# Design review: an antibody Fv against an ArsR-type HTH protein

An aspartate stood out at this site, a negative charge on a helix that otherwise offered the antibody mostly nonpolar surface. It belonged to the target, an HTH arsR-type domain-containing protein from Pseudomonadota.

Target sequence: MNTVVTPADPQWVVKALCALAQINRLNVFRLLVVAGQDGMYPGDMAVALGVPSNSLSFHLKELLHCELVSQEREGRNLRYRANLSRMQNLLVFLTDECCKGQACFELPSIDCQDPDCESESERKVKSKSLSV

Starting Fv: VH: QVQLVQSGAEVKKPGASVKVSCKASGYTFLLHLIHWVRQAPGQGLEWVGWINPVDDDTFYAQKFRGRVTMTRDTSISTAYMELSRLRSDDTAVYYCARMGLGKHPGALDYWGRGTLVTVSS VL: QAVLTQPPSVSGAPGQRVTISCTGSSSNIGAGYDVHWYQQLPGTAPKLLIYGNNNRPHGVPDRFSGSKSGTSASLAITGLQAEDEADYYCQSADSISGALVFGGGTQLTVL

Folding the sequences together gives this model.
């Protein structure tokens, strides 16, 4: 763990959790985590989730306001990305000082000895966000 | 592993209805849209519509509105497509396919093997 | 409903490079929607080949690649092999209809 990690503001933590406490916003964030640095346009997110564009716009504004996602203008379109640094801040806050100094939380590893393993890197991106 | 297991082939007369099932396993059924795509013999892929299992919301291609109904039973992770007032040009293989969310977002990433529906007099 | 335009057929010899075009409009590919590609071997269901314009699912060889520019997309296959003989479909979404749209399909023959 990097010892220079800035502690998250508890008020921001509550705001971020509230933003994620809706199934469509949770799924938007997960889509963007998988998309990584490529990000996604809102149109493709709407297709994947089966939600109207105006509803998606509202969800994206909520996530953007708490900085869980970022946006980049590309001509007439906006490309969105997950803000993994803020997600890390959230997870570090939730696990800080846990279990009286014992390790409280271990992310499961993906074992690719299973012949059905399809995309270990996609799973590892989510599972390893805290190990940096 | 993700699997979509479809019901068997059907032979129908013009004017009848058919209901095809698609049983999902290996993933959280409620999280992913199920799309239906058909393919007439020797032809390309034609999109029919989707169902969102979480809230039973649906969206149909205009060509099929008024004749198609998509439903699901969340207790057995099964989606259904019913097509009514069948005609001979509805003869096709009907596929169900999952819309990718975590992996392969926005793509139809897993497909059933298809259900042949034959409409003949 | 809107259709993406693909050549009906392409052919190539083993080891060669072929490309398959997928032409859309300002309401689908030109609106910024991703393009996905599916391979359909004879007698089988379609299988995801390329997603998000240029990403390969696990198990798809790196001789398959995709690109998107403007209102069009392209699938490239290098080092062509006999088992690549199949039908190939592009797919996007359309803002006017709200629907998924497929290309008409391209039959690839390996000579």
């Amino acid at each position: 763990m990097n010892t220079v990690v800035t502690p998250a503001d508890p008020q921001w933590v509550v705001k971020a959790l509230c933003a994620l406490a809706q199934i469509n916003r949770l799924n938007v964030f997960r889509l963007l985590v998988v998309a990584g640095q490529d990000g996604m346009y809102p149109g493709d997110m709407a297709v994947a989730l089966g939600v109207p564009s105006n509803s998606l716009s509202f969800h994206l504004k909520e996530l953007l306001h708490c900085e869980l996602v970022s946006q980049e203008r590309e001509g007439r379109n906006l490309r969105y990305r997950a803000n993994l640094s803020r997600m890390q801040n959230l997870l570090v806050f939730l696990t800080d000082e846990c279990c009286k100094g014992q390790a409280c939380f271990e992310l499961p590893s993906i074992d690719c000895q299973d012949p059905d393993c399809e995309s270990e890197s996609e799973r590892k991106v989510k599972s390893k966000s805290l190990s940096v | 592993q993700v699997q979509l297991v479809q019901s068997g082939a059907e032979v129908k007369k013009p004017g009848a209805s058919v209901k095809v099932s698609c049983k999902a396993s290996g993933y959280t059924f409620l999280l992913h849209l199920i799309h239906w795509v058909r393919q007439a013999p020797g032809q390309g892929l034609e999109w029919v519509g989707w169902i969102n299992p979480v809230d039973d919301d649906t969206f149909y291609a205009q060509k099929f509105r008024g004749r198609v109904t998509m439903t699901r039973d969340t207790s057995i992770s099964t989606a259904y497509m019913e097509l009514s007032r069948l005609r001979s040009d509805d003869t096709a293989v009907y596929y169900c396919a999952r819309m990718g969310l975590g992996k392969h977002p926005g793509a139809l990433d897993y497909w059933g093997r298809g259900t042949l529906v034959t409409v003949s007099s | 409903q809107a259709v993406l335009t693909q050549p009906p057929s392409v052919s190539g010899a083993p080891g060669q490079r072929v490309t398959i075009s997928c032409t859309g409009s300002s309401s689908n590919i030109g609106a910024g929607y991703d393009v996905h590609w599916y391979q359909q071997l004879p007698g089988t269901a379609p299988k995801l080949l390329i997603y998000g314009n240029n990403n390969r699912p696990h198990g798809v060889p790196d001789r398959f690649s995709g690109s998107k520019s403007g209102t069009s997309a392209s699938l490239a296959i290098t080092g062509l092999q006999a088992e690549d003989e199949a039908d190939y479909y592009c797919q996007s979404a359309d803002s006017i209809s709200g629907a998924l749209v497929f290309g008409g399909g391209t039959q690839l023959t390996v000579l």

All structures and binding effects here came from computation, not measurement. Binder residues carry H: or L: for the heavy or light chain, and target residues have no prefix. Numbering is sequential along each chain and follows no antibody scheme. Each variant was built on, and compared with, the best design so far, called the incumbent.

## CDR-L1 and the helix around Asp44

The first variant was H:L33F + L:G32S + L:Y33N + L:D34K. In the starting design, H:Leu33 lay against Leu49 and Gly50, L:Gly32 grazed Asp44, and L:Tyr33 covered Gly43 and Val47. L:Asp34 made a backbone hydrogen bond to Asp44 despite their like charges. The predicted effect was an impairment, and the start remained the incumbent. No reliable pose emerged, and the loss could not be assigned to any one edit.

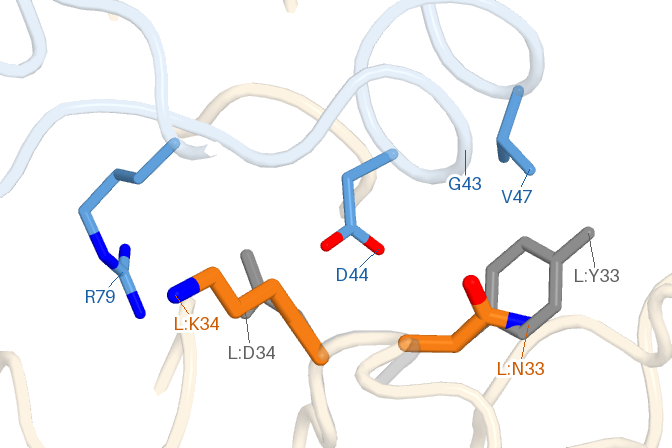
L:D34K and L:Y33N laid onto the starting pose near Gly43, Asp44 and Val47, with old side chains gray, new ones orange and target residues blue. Dashes in these pictures mark polar contacts in a single prediction; the discussion ignores those that don't recur across predictions.

L:G32D put an aspartate in place of the glycine that grazed Asp44. It seemed to help binding in the model, and the variant became the incumbent. L:Asp32 rested against Tyr41 and hydrogen-bonded to Asn77, on a target strand. The gain plausibly came from reaching a polar partner that glycine, lacking a side chain, had left unused.

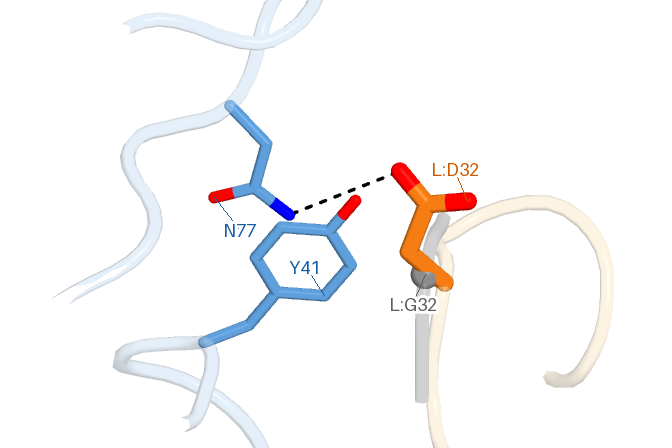
L:G32D with target residues Tyr41 and Asn77.

L:Y33D replaced the aromatic ring lying over Gly43 and Val47. Once it was introduced, the Fv became a far weaker predicted binder, with no dependable pose. A helical glycine leaves a flat patch that a ring can cover. Aspartate probably gave up that cover while bringing another negative charge toward Asp44.

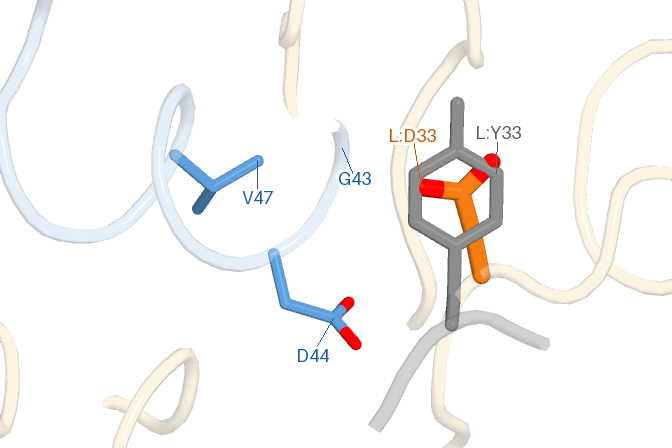
L:Y33D with target residues Gly43, Asp44 and Val47.

H:G106V added a branched side chain to a CDR-H3 glycine that only brushed Val47 and Ala48 on the same helix. It sharply lowered predicted affinity. The complex could not be modelled with confidence, but valine may have been too bulky for the space between loop and helix.

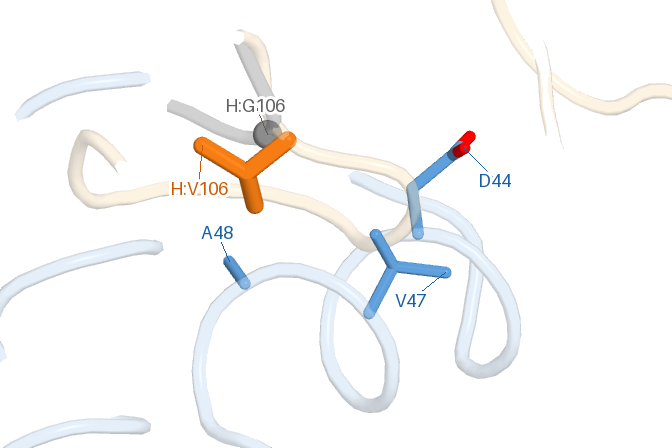
H:G106V laid onto the incumbent's pose near Asp44, Val47 and Ala48.

## The light chain and the acidic edge

The next variant combined H:K103H + L:D32G + L:D34M + L:N55K. H:Lys103 had leaned on Asp116, L:Asp32 had engaged Tyr41 and Asn77, and L:Asp34 had sat against Asp44. L:Asn55, in CDR-L2, had no consistent partner. The computed verdict was an improvement, so all four edits were carried forward, including the return to L:Gly32.

In a shifted pose, L:Met34 kept the backbone hydrogen bond to Asp44 and nestled against both it and Met40, while L:Lys55 formed a salt bridge with Asp38. H:His103 held no steady contact, and L:Gly32 made only glancing ones. Removing a repulsion and adding an attraction probably suited this acidic surface, although the variant isolated neither effect.

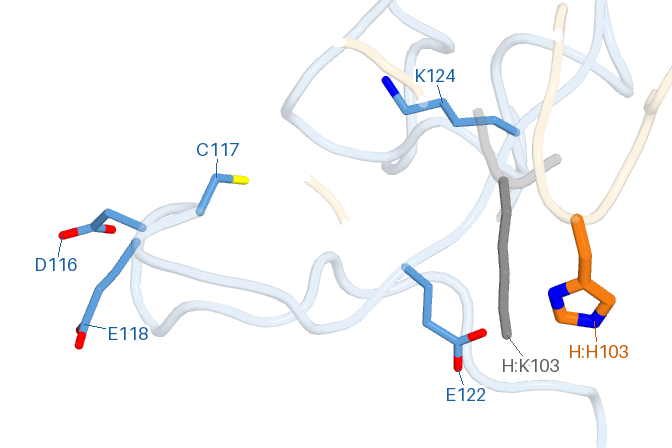
H:K103H with target residues Asp116, Cys117, Glu118, Glu122 and Lys124.

L:K55W exchanged the lysine paired with Asp38 for a large aromatic residue. The edit appeared to hurt modelled binding. The pose moved, and the tryptophan lay against Arg123 and Lys124 near the target's C-terminus. That packing apparently did not repay the lost salt bridge.

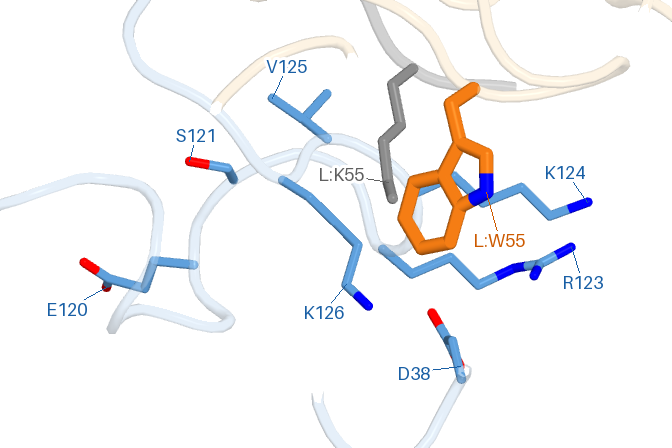
L:K55W with Asp38 and nearby target residues including Arg123 and Lys124.

L:G32A added a methyl group to a glycine that now skimmed Tyr41, Asp44 and Asn77. With it, the Fv was predicted to bind neither more tightly nor more weakly, and glycine stayed. The alanine met Tyr41, but the pose shifted and L:Met34 lost Met40, so the changes may have cancelled. A methyl also could not supply the hydrogen bond that aspartate had made here.

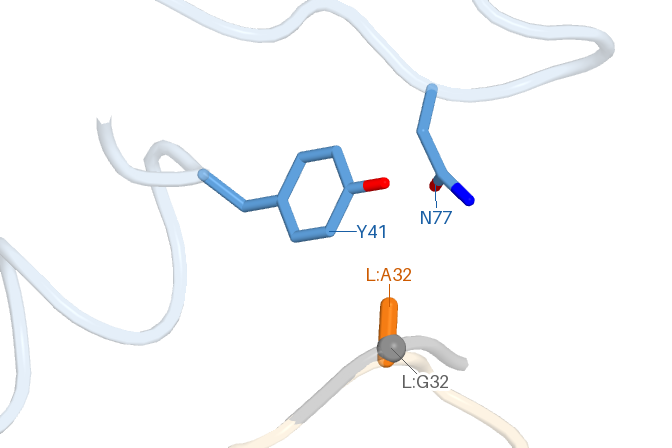
L:G32A with target residues Tyr41 and Asn77.

## CDR-H3 and the two target helices

H:G102F placed an aromatic ring on a CDR-H3 glycine that had made only faint contact with Val34. It raised predicted affinity, and this variant became the incumbent. H:Phe102 spread across Asn27, Arg30 and Leu31, on a second helix. As the pose adjusted, H:Met99 reached Val47 and L:Ala31 gained a backbone hydrogen bond to Asn77. The ring likely helped by burying helical surface that glycine had left open.

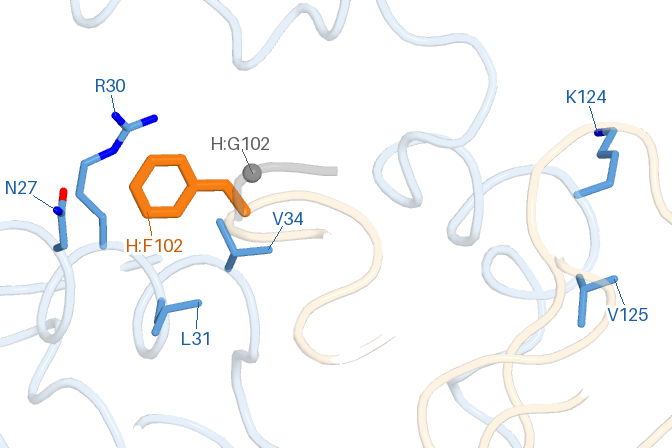
H:G102F with target residues including Asn27, Arg30, Leu31 and Val34.

H:H103P + L:Y33S + L:K55N + L:H58S altered both chains. H:His103 had been just within reach of Cys117, L:Tyr33 had covered Gly43 and Val47, L:Lys55 had paired with Asp38, and L:His58 had no regular partner. The prediction for the set was an impairment.

The pose shifted, with H:Pro103 only grazing Val34, L:Ser33 only grazing Asp44, and neither L:Asn55 nor L:Ser58 engaging the target. H:Phe102 picked up Val34, while H:Met99 lost Val47. Losing the tyrosine's packing and the salt bridge was a plausible cause, though the edits were not separated.

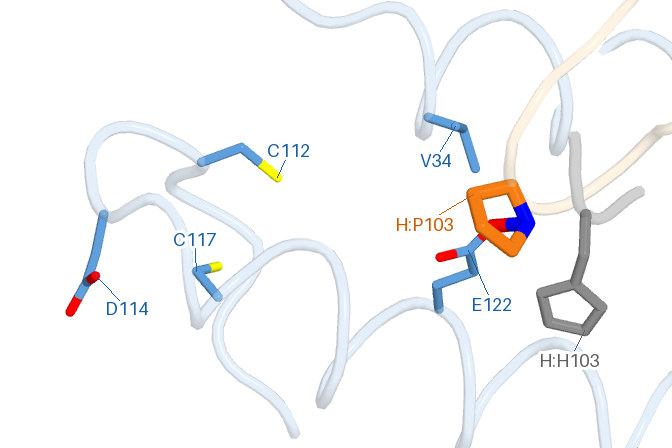
H:H103P with target residues including Val34 and Cys117.

H:P105I replaced the CDR-H3 proline that rested on Met40. In the model, it seemed to hurt binding. Yet isoleucine touched more of the target, reaching Leu31, Val34 and Ala35 as well as Met40, and H:His103 hydrogen-bonded to the backbone of Pro115. Against that, H:Met99 lost Val47 and H:Phe102 lost Asn27. Proline restricts the backbone, and it may have held the loop in a shape that served its neighbors.

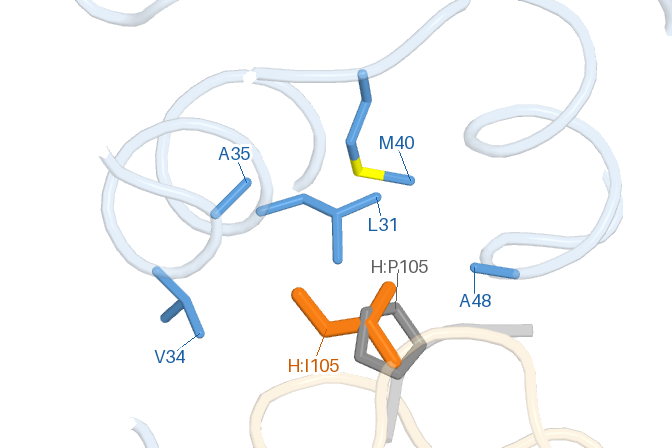
H:P105I with target residues Leu31, Val34, Ala35, Met40 and Ala48.

L:Y33D was tried again on the current incumbent, where the tyrosine still lay over Gly43 and Val47. The edit made the Fv a much weaker binder by prediction. This time a pose was available, and it put L:Asp33 close to Asp44 without the former packing. That supported the inference of lost burial compounded by charge repulsion.

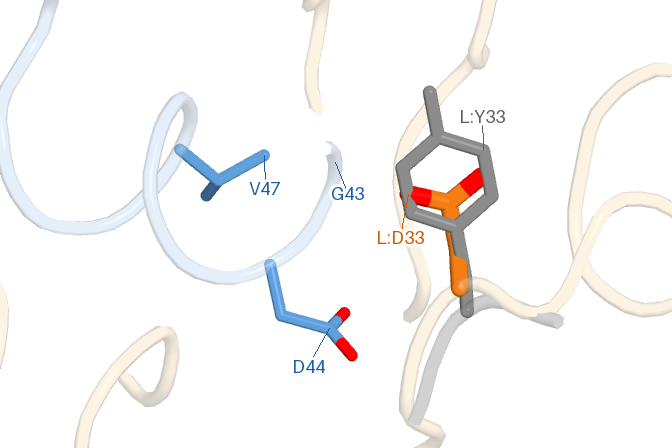
L:Y33D beside target residues Gly43, Asp44 and Val47.

H:G100I enlarged a CDR-H3 glycine that lightly touched Ala48. It cut expected affinity steeply and left no trustworthy pose. So faint a contact could not explain the loss. The loop may have needed either glycine's small size or its backbone freedom.

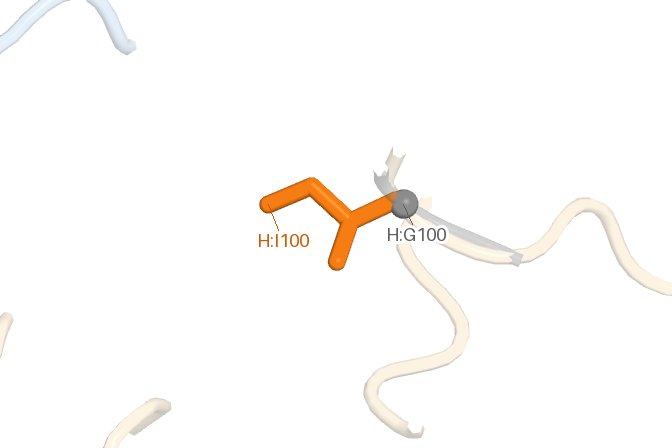
H:G100I laid onto the incumbent's pose, with no target residue close enough to be drawn.

H:P105D put a carboxylate where proline met Met40. The predicted result was a severe impairment, and no pose could be assigned with confidence. Like isoleucine, aspartate removed proline's constraint on the loop, and it probably paid a further price for bringing charge to a nonpolar patch.

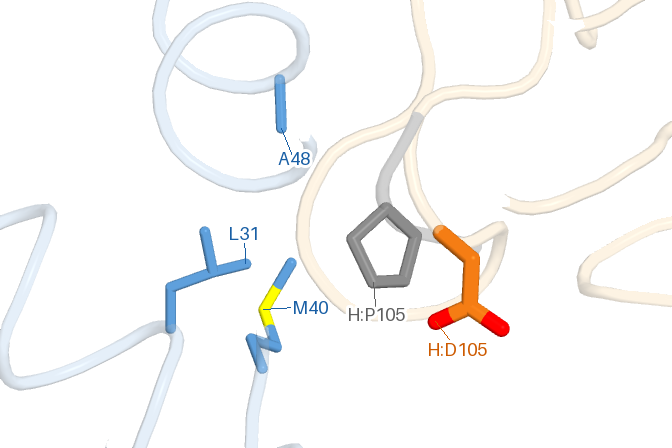
H:P105D with target residues Leu31, Met40 and Ala48.

H:G106A returned to the glycine brushing Val47 and Ala48. The edit seemed not to matter for modelled binding and was not kept. Alanine settled against Val47. Taken with the valine variant, this suggested room for a methyl group but little more.

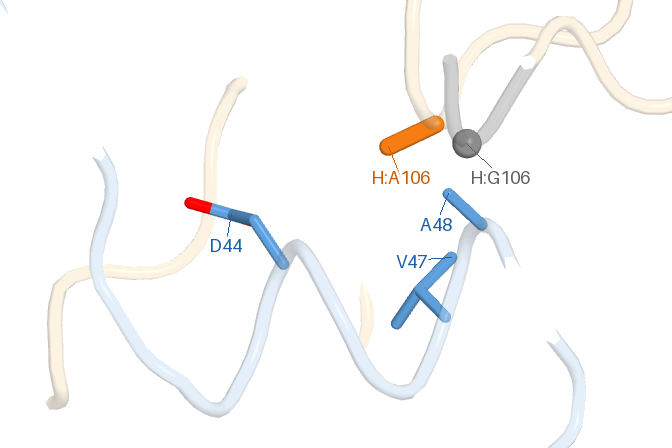
H:G106A with target residues Asp44, Val47 and Ala48.

## The center and rim of the interface

H:G100K + L:Y33N + L:M34N + L:P57N spanned three loops. Beforehand, H:Gly100 had skimmed Ala48, L:Tyr33 had covered Gly43 and Val47, and L:Met34 had held Asp44 through packing and a backbone hydrogen bond. L:Pro57 had no lasting contact. Once these edits were introduced, the Fv became a far weaker predicted binder.

The shifted pose was nonetheless rich in polar contacts. H:Lys100 formed a salt bridge with Asp116, and L:Asn33 and L:Asn34 both hydrogen-bonded to Asp44. L:Gly30 took over from L:Ala31 in bonding to Asn77, and L:Ala93 met Val47, but H:Leu101 lost Leu31 and Ala48. Polar groups must shed water to pair, so the new bonds may have been poor compensation for nonpolar packing. No single edit could be blamed.

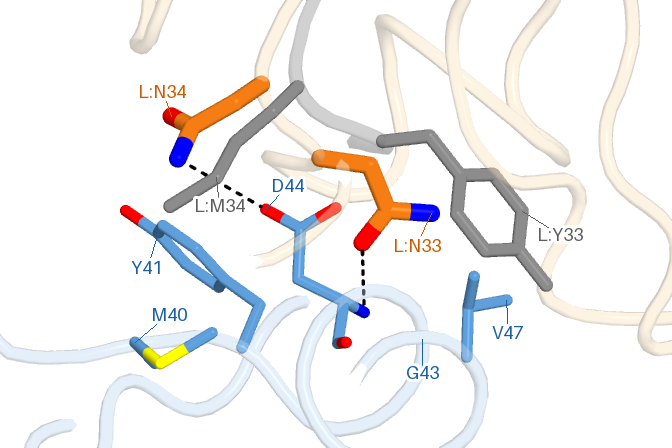
L:Y33N and L:M34N with target residues Met40, Tyr41, Gly43, Asp44 and Val47.

L:H58S changed, on its own, a CDR-L2 histidine with no stable target contact. It left predicted affinity essentially unchanged, and the incumbent stood. Serine found no partner either, which suggested that this edit had mattered little in the earlier combination containing it.

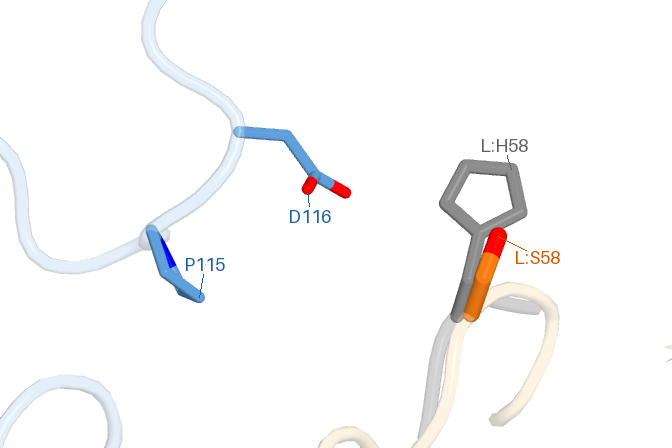
L:H58S with target residues Pro115 and Asp116.

H:F102I swapped the ring spanning Asn27, Arg30 and Leu31 for a branched aliphatic side chain. The computed effect was an impairment. Isoleucine retained only Arg30, although H:Pro105 gained Leu31. Hydrophobicity alone was apparently insufficient, and the ring's reach and flat face probably counted.

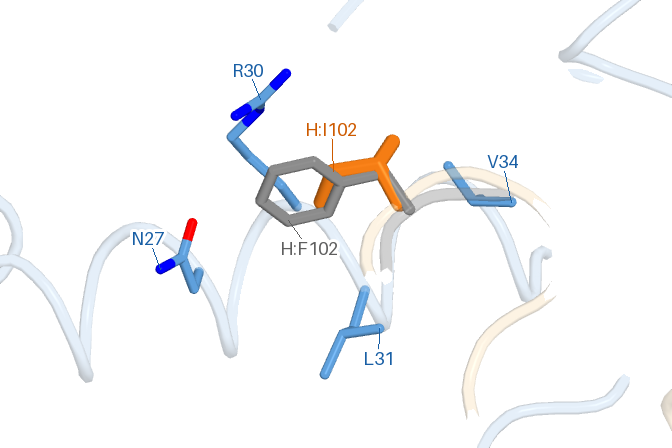
H:F102I with target residues Asn27, Arg30, Leu31 and Val34.

## The whole interface

The best design overall was the incumbent established by H:G102F. It differed from the start by H:G102F + H:K103H + L:D34M + L:N55K, ranked far above it in the predictions, and had a confidently modelled interface.

Final Fv: VH: QVQLVQSGAEVKKPGASVKVSCKASGYTFLLHLIHWVRQAPGQGLEWVGWINPVDDDTFYAQKFRGRVTMTRDTSISTAYMELSRLRSDDTAVYYCARMGLFHHPGALDYWGRGTLVTVSS VL: QAVLTQPPSVSGAPGQRVTISCTGSSSNIGAGYMVHWYQQLPGTAPKLLIYGNNKRPHGVPDRFSGSKSGTSASLAITGLQAEDEADYYCQSADSISGALVFGGGTQLTVL

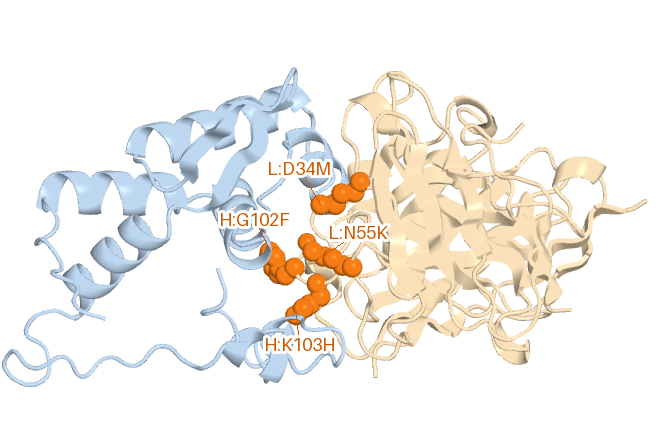
The whole final complex, with the target pale blue, the binder pale orange and side chains that differ from the start as orange spheres.

The predictions favored aromatic cover on both helices, with H:Phe102 over Asn27, Arg30 and Leu31, and L:Tyr33 over Gly43 and Val47. H:Leu33, H:Trp50, H:Met99 and H:Leu101 added nonpolar packing from Val47 to Gly50, and CDR-L1 made backbone hydrogen bonds to Arg76 and Asn77, though none of these supporting contacts was tested alone.

At the acidic edge, the models favored a positive L:Lys55 opposite Asp38 and, on evidence from a combined variant only, a neutral L:Met34 beside Asp44. L:Asp32 helped when it reached Asn77, but the best design did without it. Within CDR-H3, they preferred H:Gly100, H:Pro105 against Met40, and glycine or alanine at H:106.

The predictions argued against small polar replacements for L:Tyr33, bulk at H:100 or H:106, and aspartate at L:33 or H:105. They also disfavored extra contacts gained at the expense of the existing packing on the two helices.